Researcher: The target is a DUF3016 domain-containing protein from Colwelliaceae: MMKKFIGCLLGFAALMTQVSALQAAEVEVKWTNPDKYTDIDAGEEHRKHFKARVFKSFEEHFVKMAALLPAQHKLVLDITDVDLAGDVNFGGTRRIRIVKELFFPRLEFNYQLLNADNSVVKSAEVALKDMSFLMHSGLKYRSKSFGYEKEMFDKWFYNTFANELVK

The starting nanobody, numbered sequentially along its chain: EVQLVESGGGLVQAGGSLRLSCAASGSTDRRWQQRWYRQAPGKQRELVASITLFGSTSYVDSVKGRFTISRDNAENTLYLQMNSLKPEDTAVYYCWDQPGVSVSNSYWGQGTQVTVSS

Modelled complex:
Amino acid sequence: MMKKFIGCLLGFAALMTQVSALQAAEVEVKWTNPDKYTDIDAGEEHRKHFKARVFKSFEEHFVKMAALLPAQHKLVLDITDVDLAGDVNFGGTRRIRIVKELFFPRLEFNYQLLNADNSVVKSAEVALKDMSFLMHSGLKYRSKSFGYEKEMFDKWFYNTFANELVK
Amino acid sequence: EVQLVESGGGLVQAGGSLRLSCAASGSTDRRWQQRWYRQAPGKQRELVASITLFGSTSYVDSVKGRFTISRDNAENTLYLQMNSLKPEDTAVYYCWDQPGVSVSNSYWGQGTQVTVSS
């Protein structure tokens, strides 16, 4: 499943008449073989709805982060594994997601950051994990859906694109 | 390894149209970029059009509005629709494919001649 995001929704109706009003890099996200991801287990939630909610939540976050990159750039992401923080199969009478230190989040993806002409600024294969995710005081992520995963992604993002960020 | 074979070139009068095809073997649906280049006699090879993993396109200014890059993933085929052809479009056209995320993982076709007569 592939999705393309444009950071400025107000530009749709005026594509022919608005000149360079967009301030955000475009994001393109592919979820490759999501049935093979290590842990995107819904627990008691309906599987299709949970998967859609996870992808939507991450895609919205990727769009938000891309706003920190120069306009006319494109961030292309191919997500190849997701291991959500916690584990649903932790031994209770209910199938709920239990968050403990042993169940740290992971995210594997490939990316390209492109100029407007599709020439490559940066690219790599990336494997993220945050074994100390419970030790953080990241208050802005605690109230967010999938905050541990988003915080892990953001740390990588800032480190990787330090020289490309819009000031 | 990927092998690329271009087709659809030929002789056409100015104002005419051609559709180039590039059949890929050994490719996956994870083609990070695909491009068309061209090389006129005595000139350096130049980028004509590109398409990303998600179908976002880019064109050199001289072909905008006249050329359209597209692909059919089911047929592993890249296309270049060339309309309103001009004698300046005369060149050998090459397809280029990047099946891996690294630019060093890229492949060229052998080229197809396009000749536009006045």

Modeller: All structures and outcomes here are computed rather than measured, and real binding may differ.

Researcher: Is the Phe54→Arg variant, in CDR2, a stronger binder?

Modeller: No, it is predicted to be far weaker. Phe54 lies against the target's Met2, Lys3, Glu28, Val29, Lys30 and Val76, whereas the arginine variant has no reliable placement. A long cation may sit badly near those lysines. The starting design remains the incumbent.

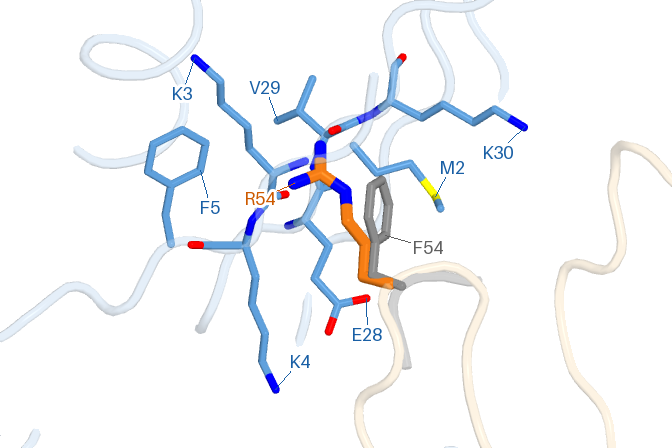
Phe54→Arg overlaid on the earlier pose near target Lys3, Glu28 and Lys30, with the old side chain gray, the new one orange and target residues blue. Only one of the repeated predictions is pictured each time, with dashes for its possible hydrogen bonds; the discussion ignores those that don't recur across predictions.

Researcher: With Thr57→Pro in CDR2, is binding tightened or loosened?

Modeller: Tightened, by the prediction, so this becomes the incumbent. Either residue only grazes the target's Asn118, and the binder's Phe54 loses touch with Met2. The contacts don't explain the gain, though proline may stiffen the loop.

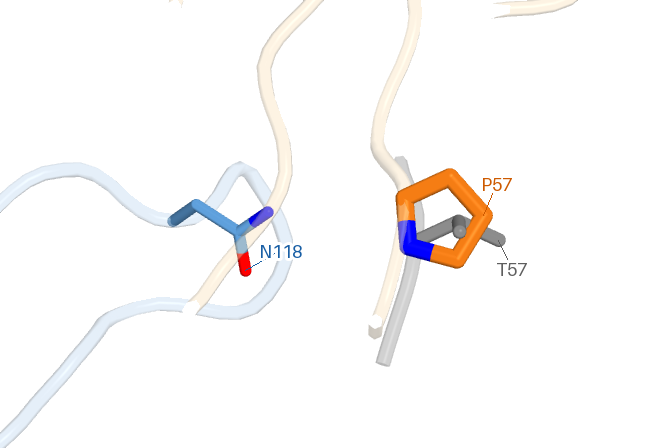
Thr57→Pro beside target Asn118.

Researcher: Briefly: Gln33→Phe in CDR1 and binding?

Modeller: It is expected to impair it severely. Gln33 hydrogen-bonds to the backbone of the target's Asn118. A phenyl ring is bulkier and cannot make that bond, which may be why no convincing complex emerges. Gln33 stays.

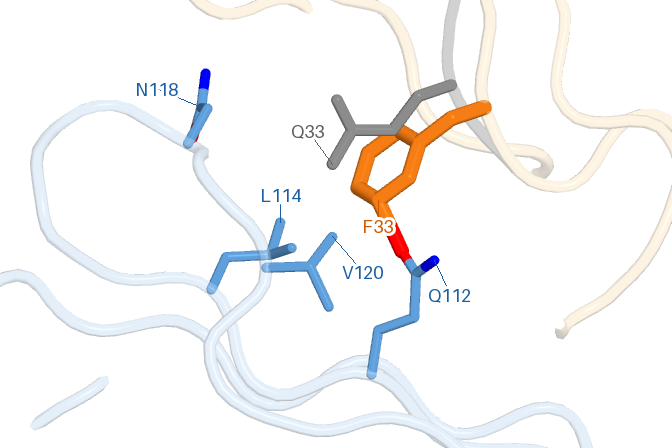
Gln33→Phe near target Gln112, Leu114, Asn118 and Val120.

Researcher: Is the Arg30→Met variant, also in CDR1, a stronger binder?

Modeller: No, it is predicted to bind about as well, and the incumbent stands. Arg30 forms a salt bridge with the target's Asp78 but sits close to its positive Lys30. Methionine rests against both without a charge, so lost attraction and relieved repulsion may cancel.

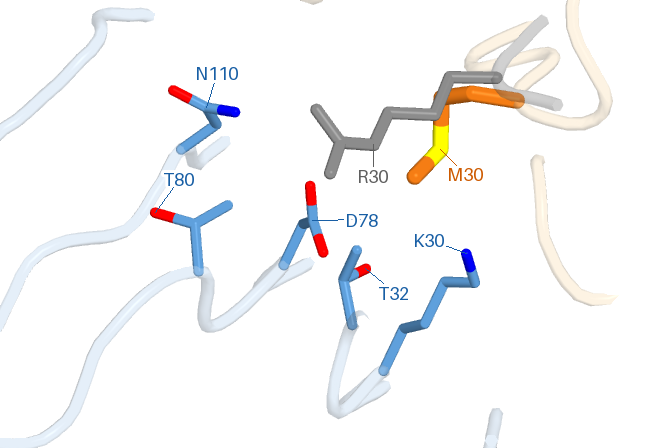
Arg30→Met among target Lys30, Thr32 and Asp78.

Researcher: With Arg30→Met, Leu53→Phe in CDR2 and Val101→Ile in CDR3 together, is binding tightened or loosened?

Modeller: Tightened in the model, and all three carry forward. Met30 touches the target's Asp78, and Phe53 meets its Lys30 where leucine met Val76. Ile101 gives up valine's backbone hydrogen bonds to the target's Gln112 and Ser123 but spreads across Asn110, Gln112, Ser123, Ala124 and Glu125. Larger hydrophobic side chains may cover these strands better. Met30 alone was neutral, but the credit can't be divided further.

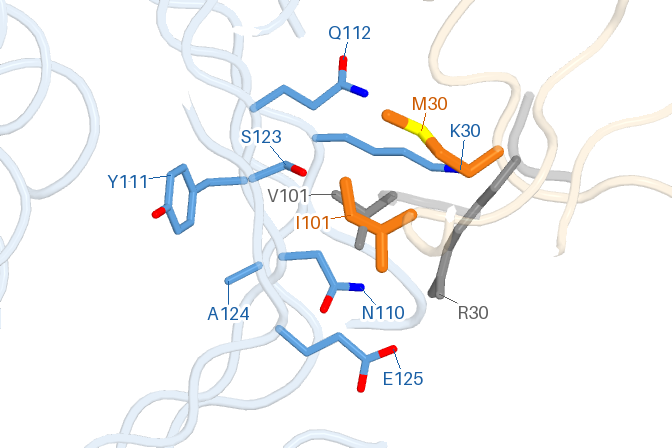
Val101→Ile and Arg30→Met with target Lys30, Asn110, Gln112, Ser123 and Glu125.

Researcher: Briefly: Ser58→Asn in CDR2 and binding?

Modeller: No appreciable predicted effect, so Ser58 stays. Both small polar side chains hydrogen-bond to the backbone of the target's Asp117 and nestle against Asp117 and Asn118, apparently doing the same job.

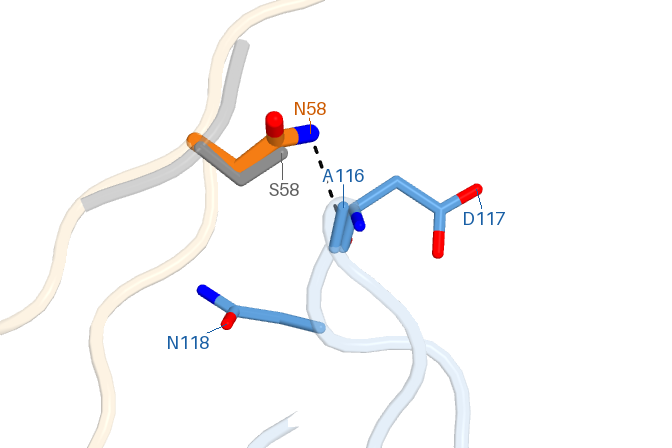
Ser58→Asn beside target Ala116, Asp117 and Asn118.

Researcher: Is the Phe54→Gly variant a stronger binder?

Modeller: Yes, it is predicted to be much stronger, and it is the new incumbent. The ring's contacts with the target's Glu28, Val29, Lys30 and Val76 go, as does the hydrogen bond from binder Ser56 to target Lys74. Instead, the Gly54 backbone and the binder's Thr52 both hydrogen-bond to Glu28. Removing the bulk probably lets CDR2 settle against that glutamate.

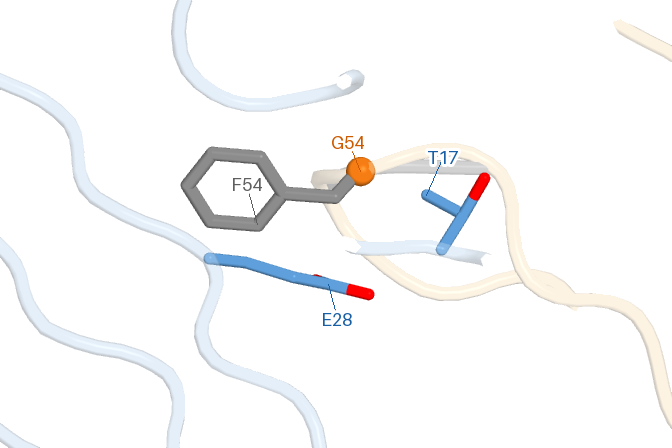
Phe54→Gly near target Thr17 and Glu28, with the old binder overlaid on the new pose.

Researcher: With Gln33→Asn, Gly54→Tyr and CDR2's Ser56→Tyr, is binding tightened or loosened?

Modeller: Greatly loosened, by the prediction, and none is kept. In the incumbent, Gln33 and the Ser56 backbone bond to the target's Asn118, and Gly54 to its Glu28. The variant finds no dependable pose. Asparagine may fall short and the tyrosines may crowd the loop, but their effects can't be separated.

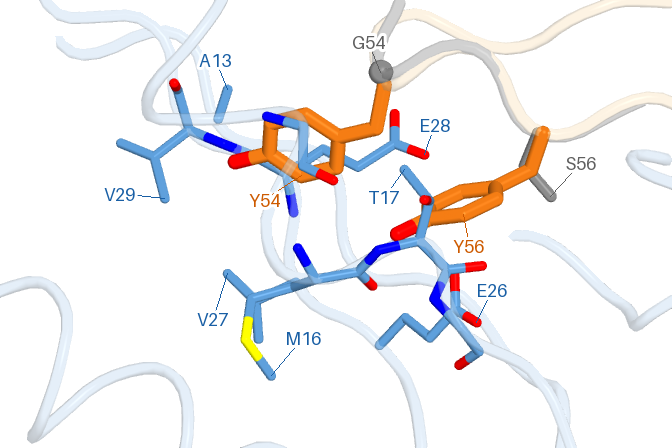
Ser56→Tyr and Gly54→Tyr overlaid on the earlier pose near target Glu26, Val27, Glu28 and Val29.

Researcher: Briefly: Ser50→Thr, Phe53→Leu and Pro57→Glu, all in CDR2, and binding?

Modeller: They are expected to impair it badly, so the incumbent holds. Locally little moves: Thr50 still bonds to the target's Asn118, Leu53 still meets Lys30 and Val76, and Glu57 skims Asn118. Elsewhere, binder Met30 leaves target Lys30 and Asp78, binder Ser58 loses its bond to Asp117, and binder Arg31 approaches the like-charged Lys30. Losing proline may let the loop shift, though no single change can be blamed.

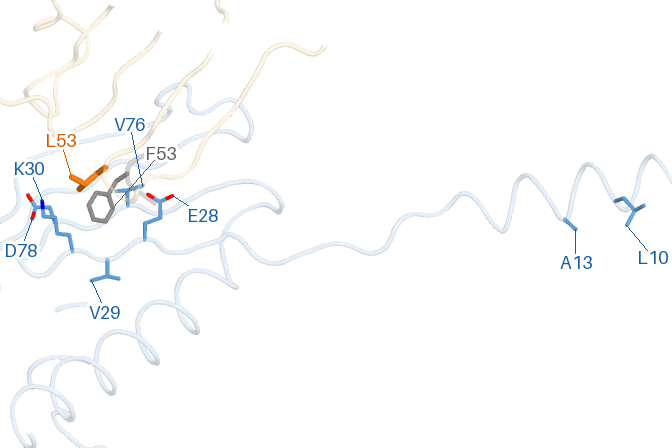
Phe53→Leu near target Glu28, Lys30, Val76 and Asp78.

Researcher: Is the variant with Met30→Arg, Phe53→Leu and Gly54→Leu a stronger binder?

Modeller: No, it is predicted to be weaker and is dropped. Arg30 regains the salt bridge to the target's Asp78, and Leu53 retains Lys30 and Val76. Leu54 keeps the backbone bond to Glu28 while adding contact with Glu28, Val29 and Lys30. However, CDR3's Gln98 loses its hydrogen bond to target Gln112. Renewed bulk at 54 is a plausible cost, but it isn't isolated here.

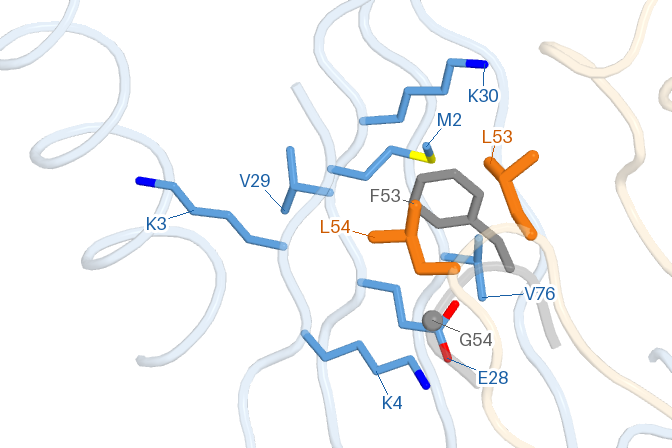
Phe53→Leu and Gly54→Leu against target Glu28, Val29, Lys30 and Val76.

Researcher: With Thr52→Ile in CDR2, is binding tightened or loosened?

Modeller: Sharply loosened in the model, so Thr52 stays. Threonine bonds to the target's Glu28 while touching Leu114 and Asn118; with isoleucine, the complex can't be placed with confidence. Both are branched, but isoleucine is larger and lacks the hydroxyl, probably leaving the carboxylate facing a greasy group.

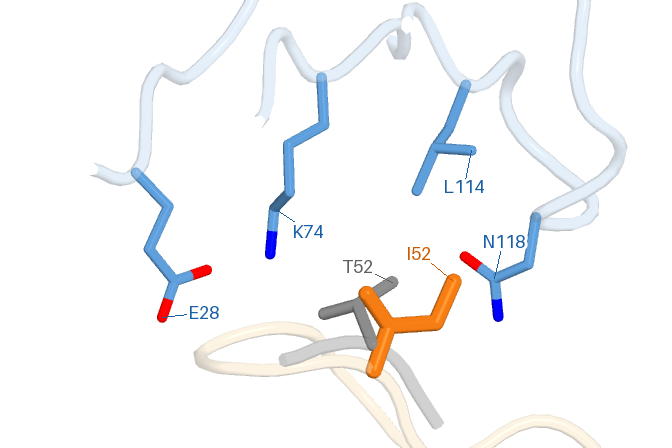
Thr52→Ile among target Glu28, Lys74, Leu114 and Asn118.

Researcher: Briefly: Met30→Trp, Gln33→Glu and Thr52→Ile, and binding?

Modeller: A large predicted loss, with no trustworthy pose, and the incumbent remains. Ile52 did that on its own, so little can be learned about the others. In principle, glutamate lacks the amide donor Gln33 can offer the target's Asn118 backbone, and tryptophan needs more room than methionine beside target Lys30 and Asp78.

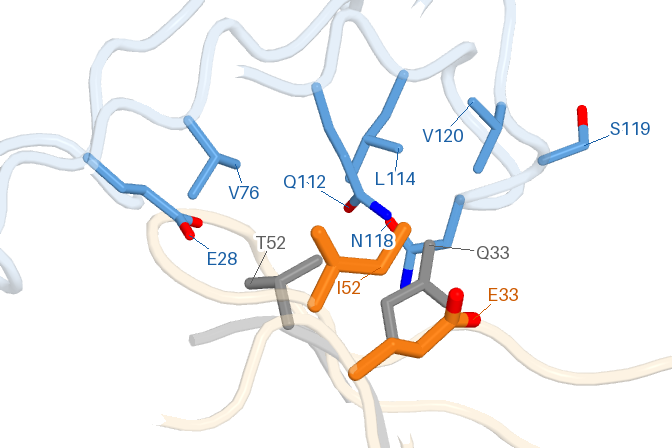
Thr52→Ile and Gln33→Glu overlaid on the earlier pose near target Glu28, Leu114 and Asn118.

Researcher: Is the variant with CDR1's Asp29→Gly, Met30→Leu and Ser56→Gly a stronger binder?

Modeller: No, it is predicted to be far weaker and isn't adopted. Gly29 loses aspartate's faint contact with the target's Lys30, Leu30 keeps methionine's partners, and the Gly56 backbone bonds to target Lys74 and Asn118. Binder Thr52 parts from Asn118, and binder Gln98 from Gln112. These shifts hardly explain so large a drop; the added glycines may make the loops too flexible.

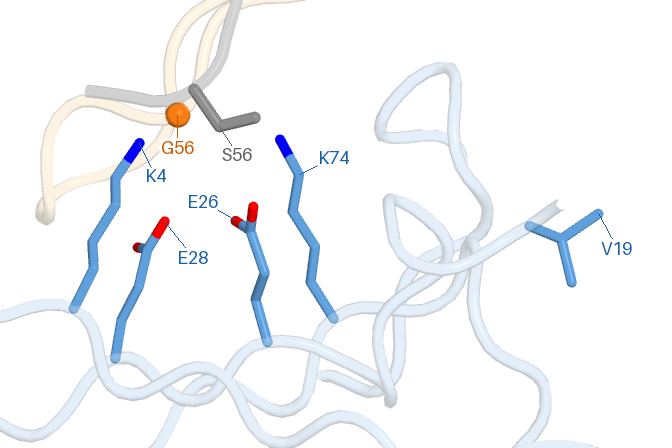
Ser56→Gly near target Glu26, Glu28 and Lys74.

Researcher: With Phe53→Asp, is binding tightened or loosened?

Modeller: The prediction has it greatly loosened, so Phe53 stays. The ring covers the target's Lys30 and Val76, while the aspartate variant has no credible docking. Despite the nearby lysine, this spot seems to need nonpolar cover, and the target's Glu28 and Asp78 could repel another acid.

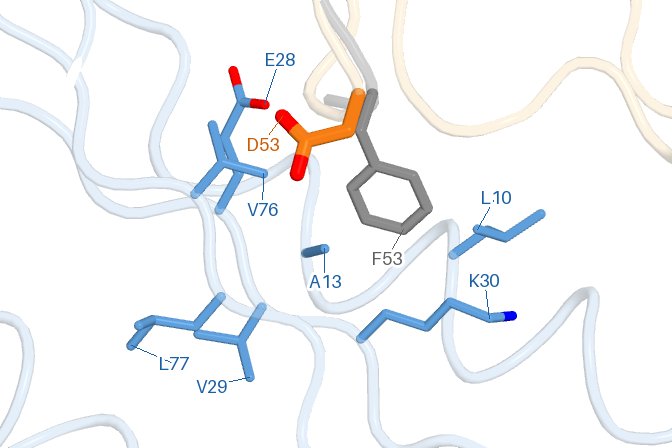
Phe53→Asp overlaid on the earlier pose near target Glu28, Lys30 and Val76.

Researcher: Briefly: Ser102→Lys in CDR3 and binding?

Modeller: Essentially no predicted effect, and the incumbent is unchanged. Ser102 has no consistent partner, and lysine merely brushes the target's Glu125, while binder Gln98 loses its bond to Gln112. Opposite charges meeting so loosely probably add little.

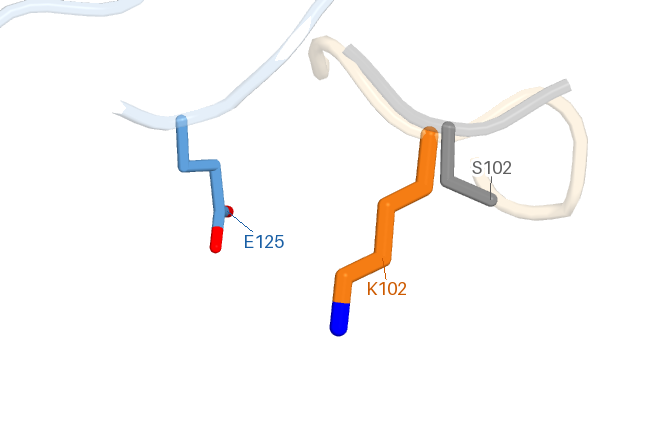
Ser102→Lys beside target Glu125.

Researcher: Which design is best overall?

Modeller: The one carrying Arg30→Met, Leu53→Phe, Phe54→Gly, Thr57→Pro and Val101→Ile. It has a confidently modelled interface and is predicted to bind far better than the start: EVQLVESGGGLVQAGGSLRLSCAASGSTDMRWQQRWYRQAPGKQRELVASITFGGSPSYVDSVKGRFTISRDNAENTLYLQMNSLKPEDTAVYYCWDQPGISVSNSYWGQGTQVTVSS

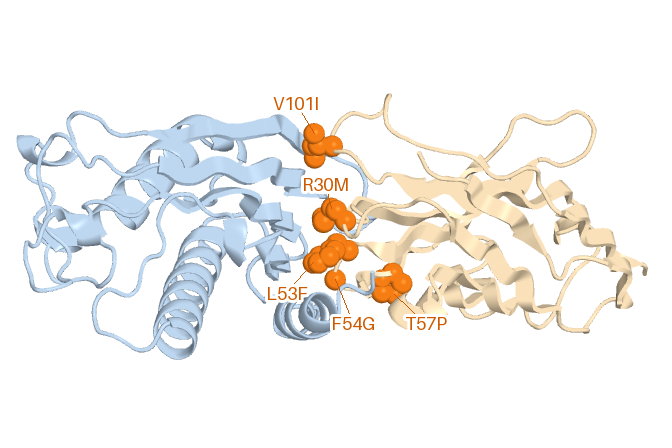
The final complex, with the target pale blue, the binder pale orange and side chains that differ from the start as orange spheres.

Researcher: What does this target want from a binder?

Modeller: The predictions favor a compact CDR2 that hydrogen-bonds to the target's Glu28 through Thr52's hydroxyl and Gly54's backbone, with proline at 57. The target's Asp117–Asn118 loop takes polar partners: Gln33, Ser50, the Ser56 backbone, and serine or asparagine at 58.

Across the strands, the favored design uses nonpolar cover: Phe53 over target Lys30 and Val76, Met30 by Lys30 and Asp78, and Ile101 over Asn110, Gln112, Ser123 and Glu125. The binder's Trp32 spans target Val76, Asp78 and Asn110 to Gln112, and its Gln98 bonds to Gln112, though neither is varied here.

The predictions argue against bulk or positive charge at binder position 54, an acid at 53, isoleucine at 52 and phenylalanine at 33. Extra contacts or a salt bridge do not by themselves improve predicted binding.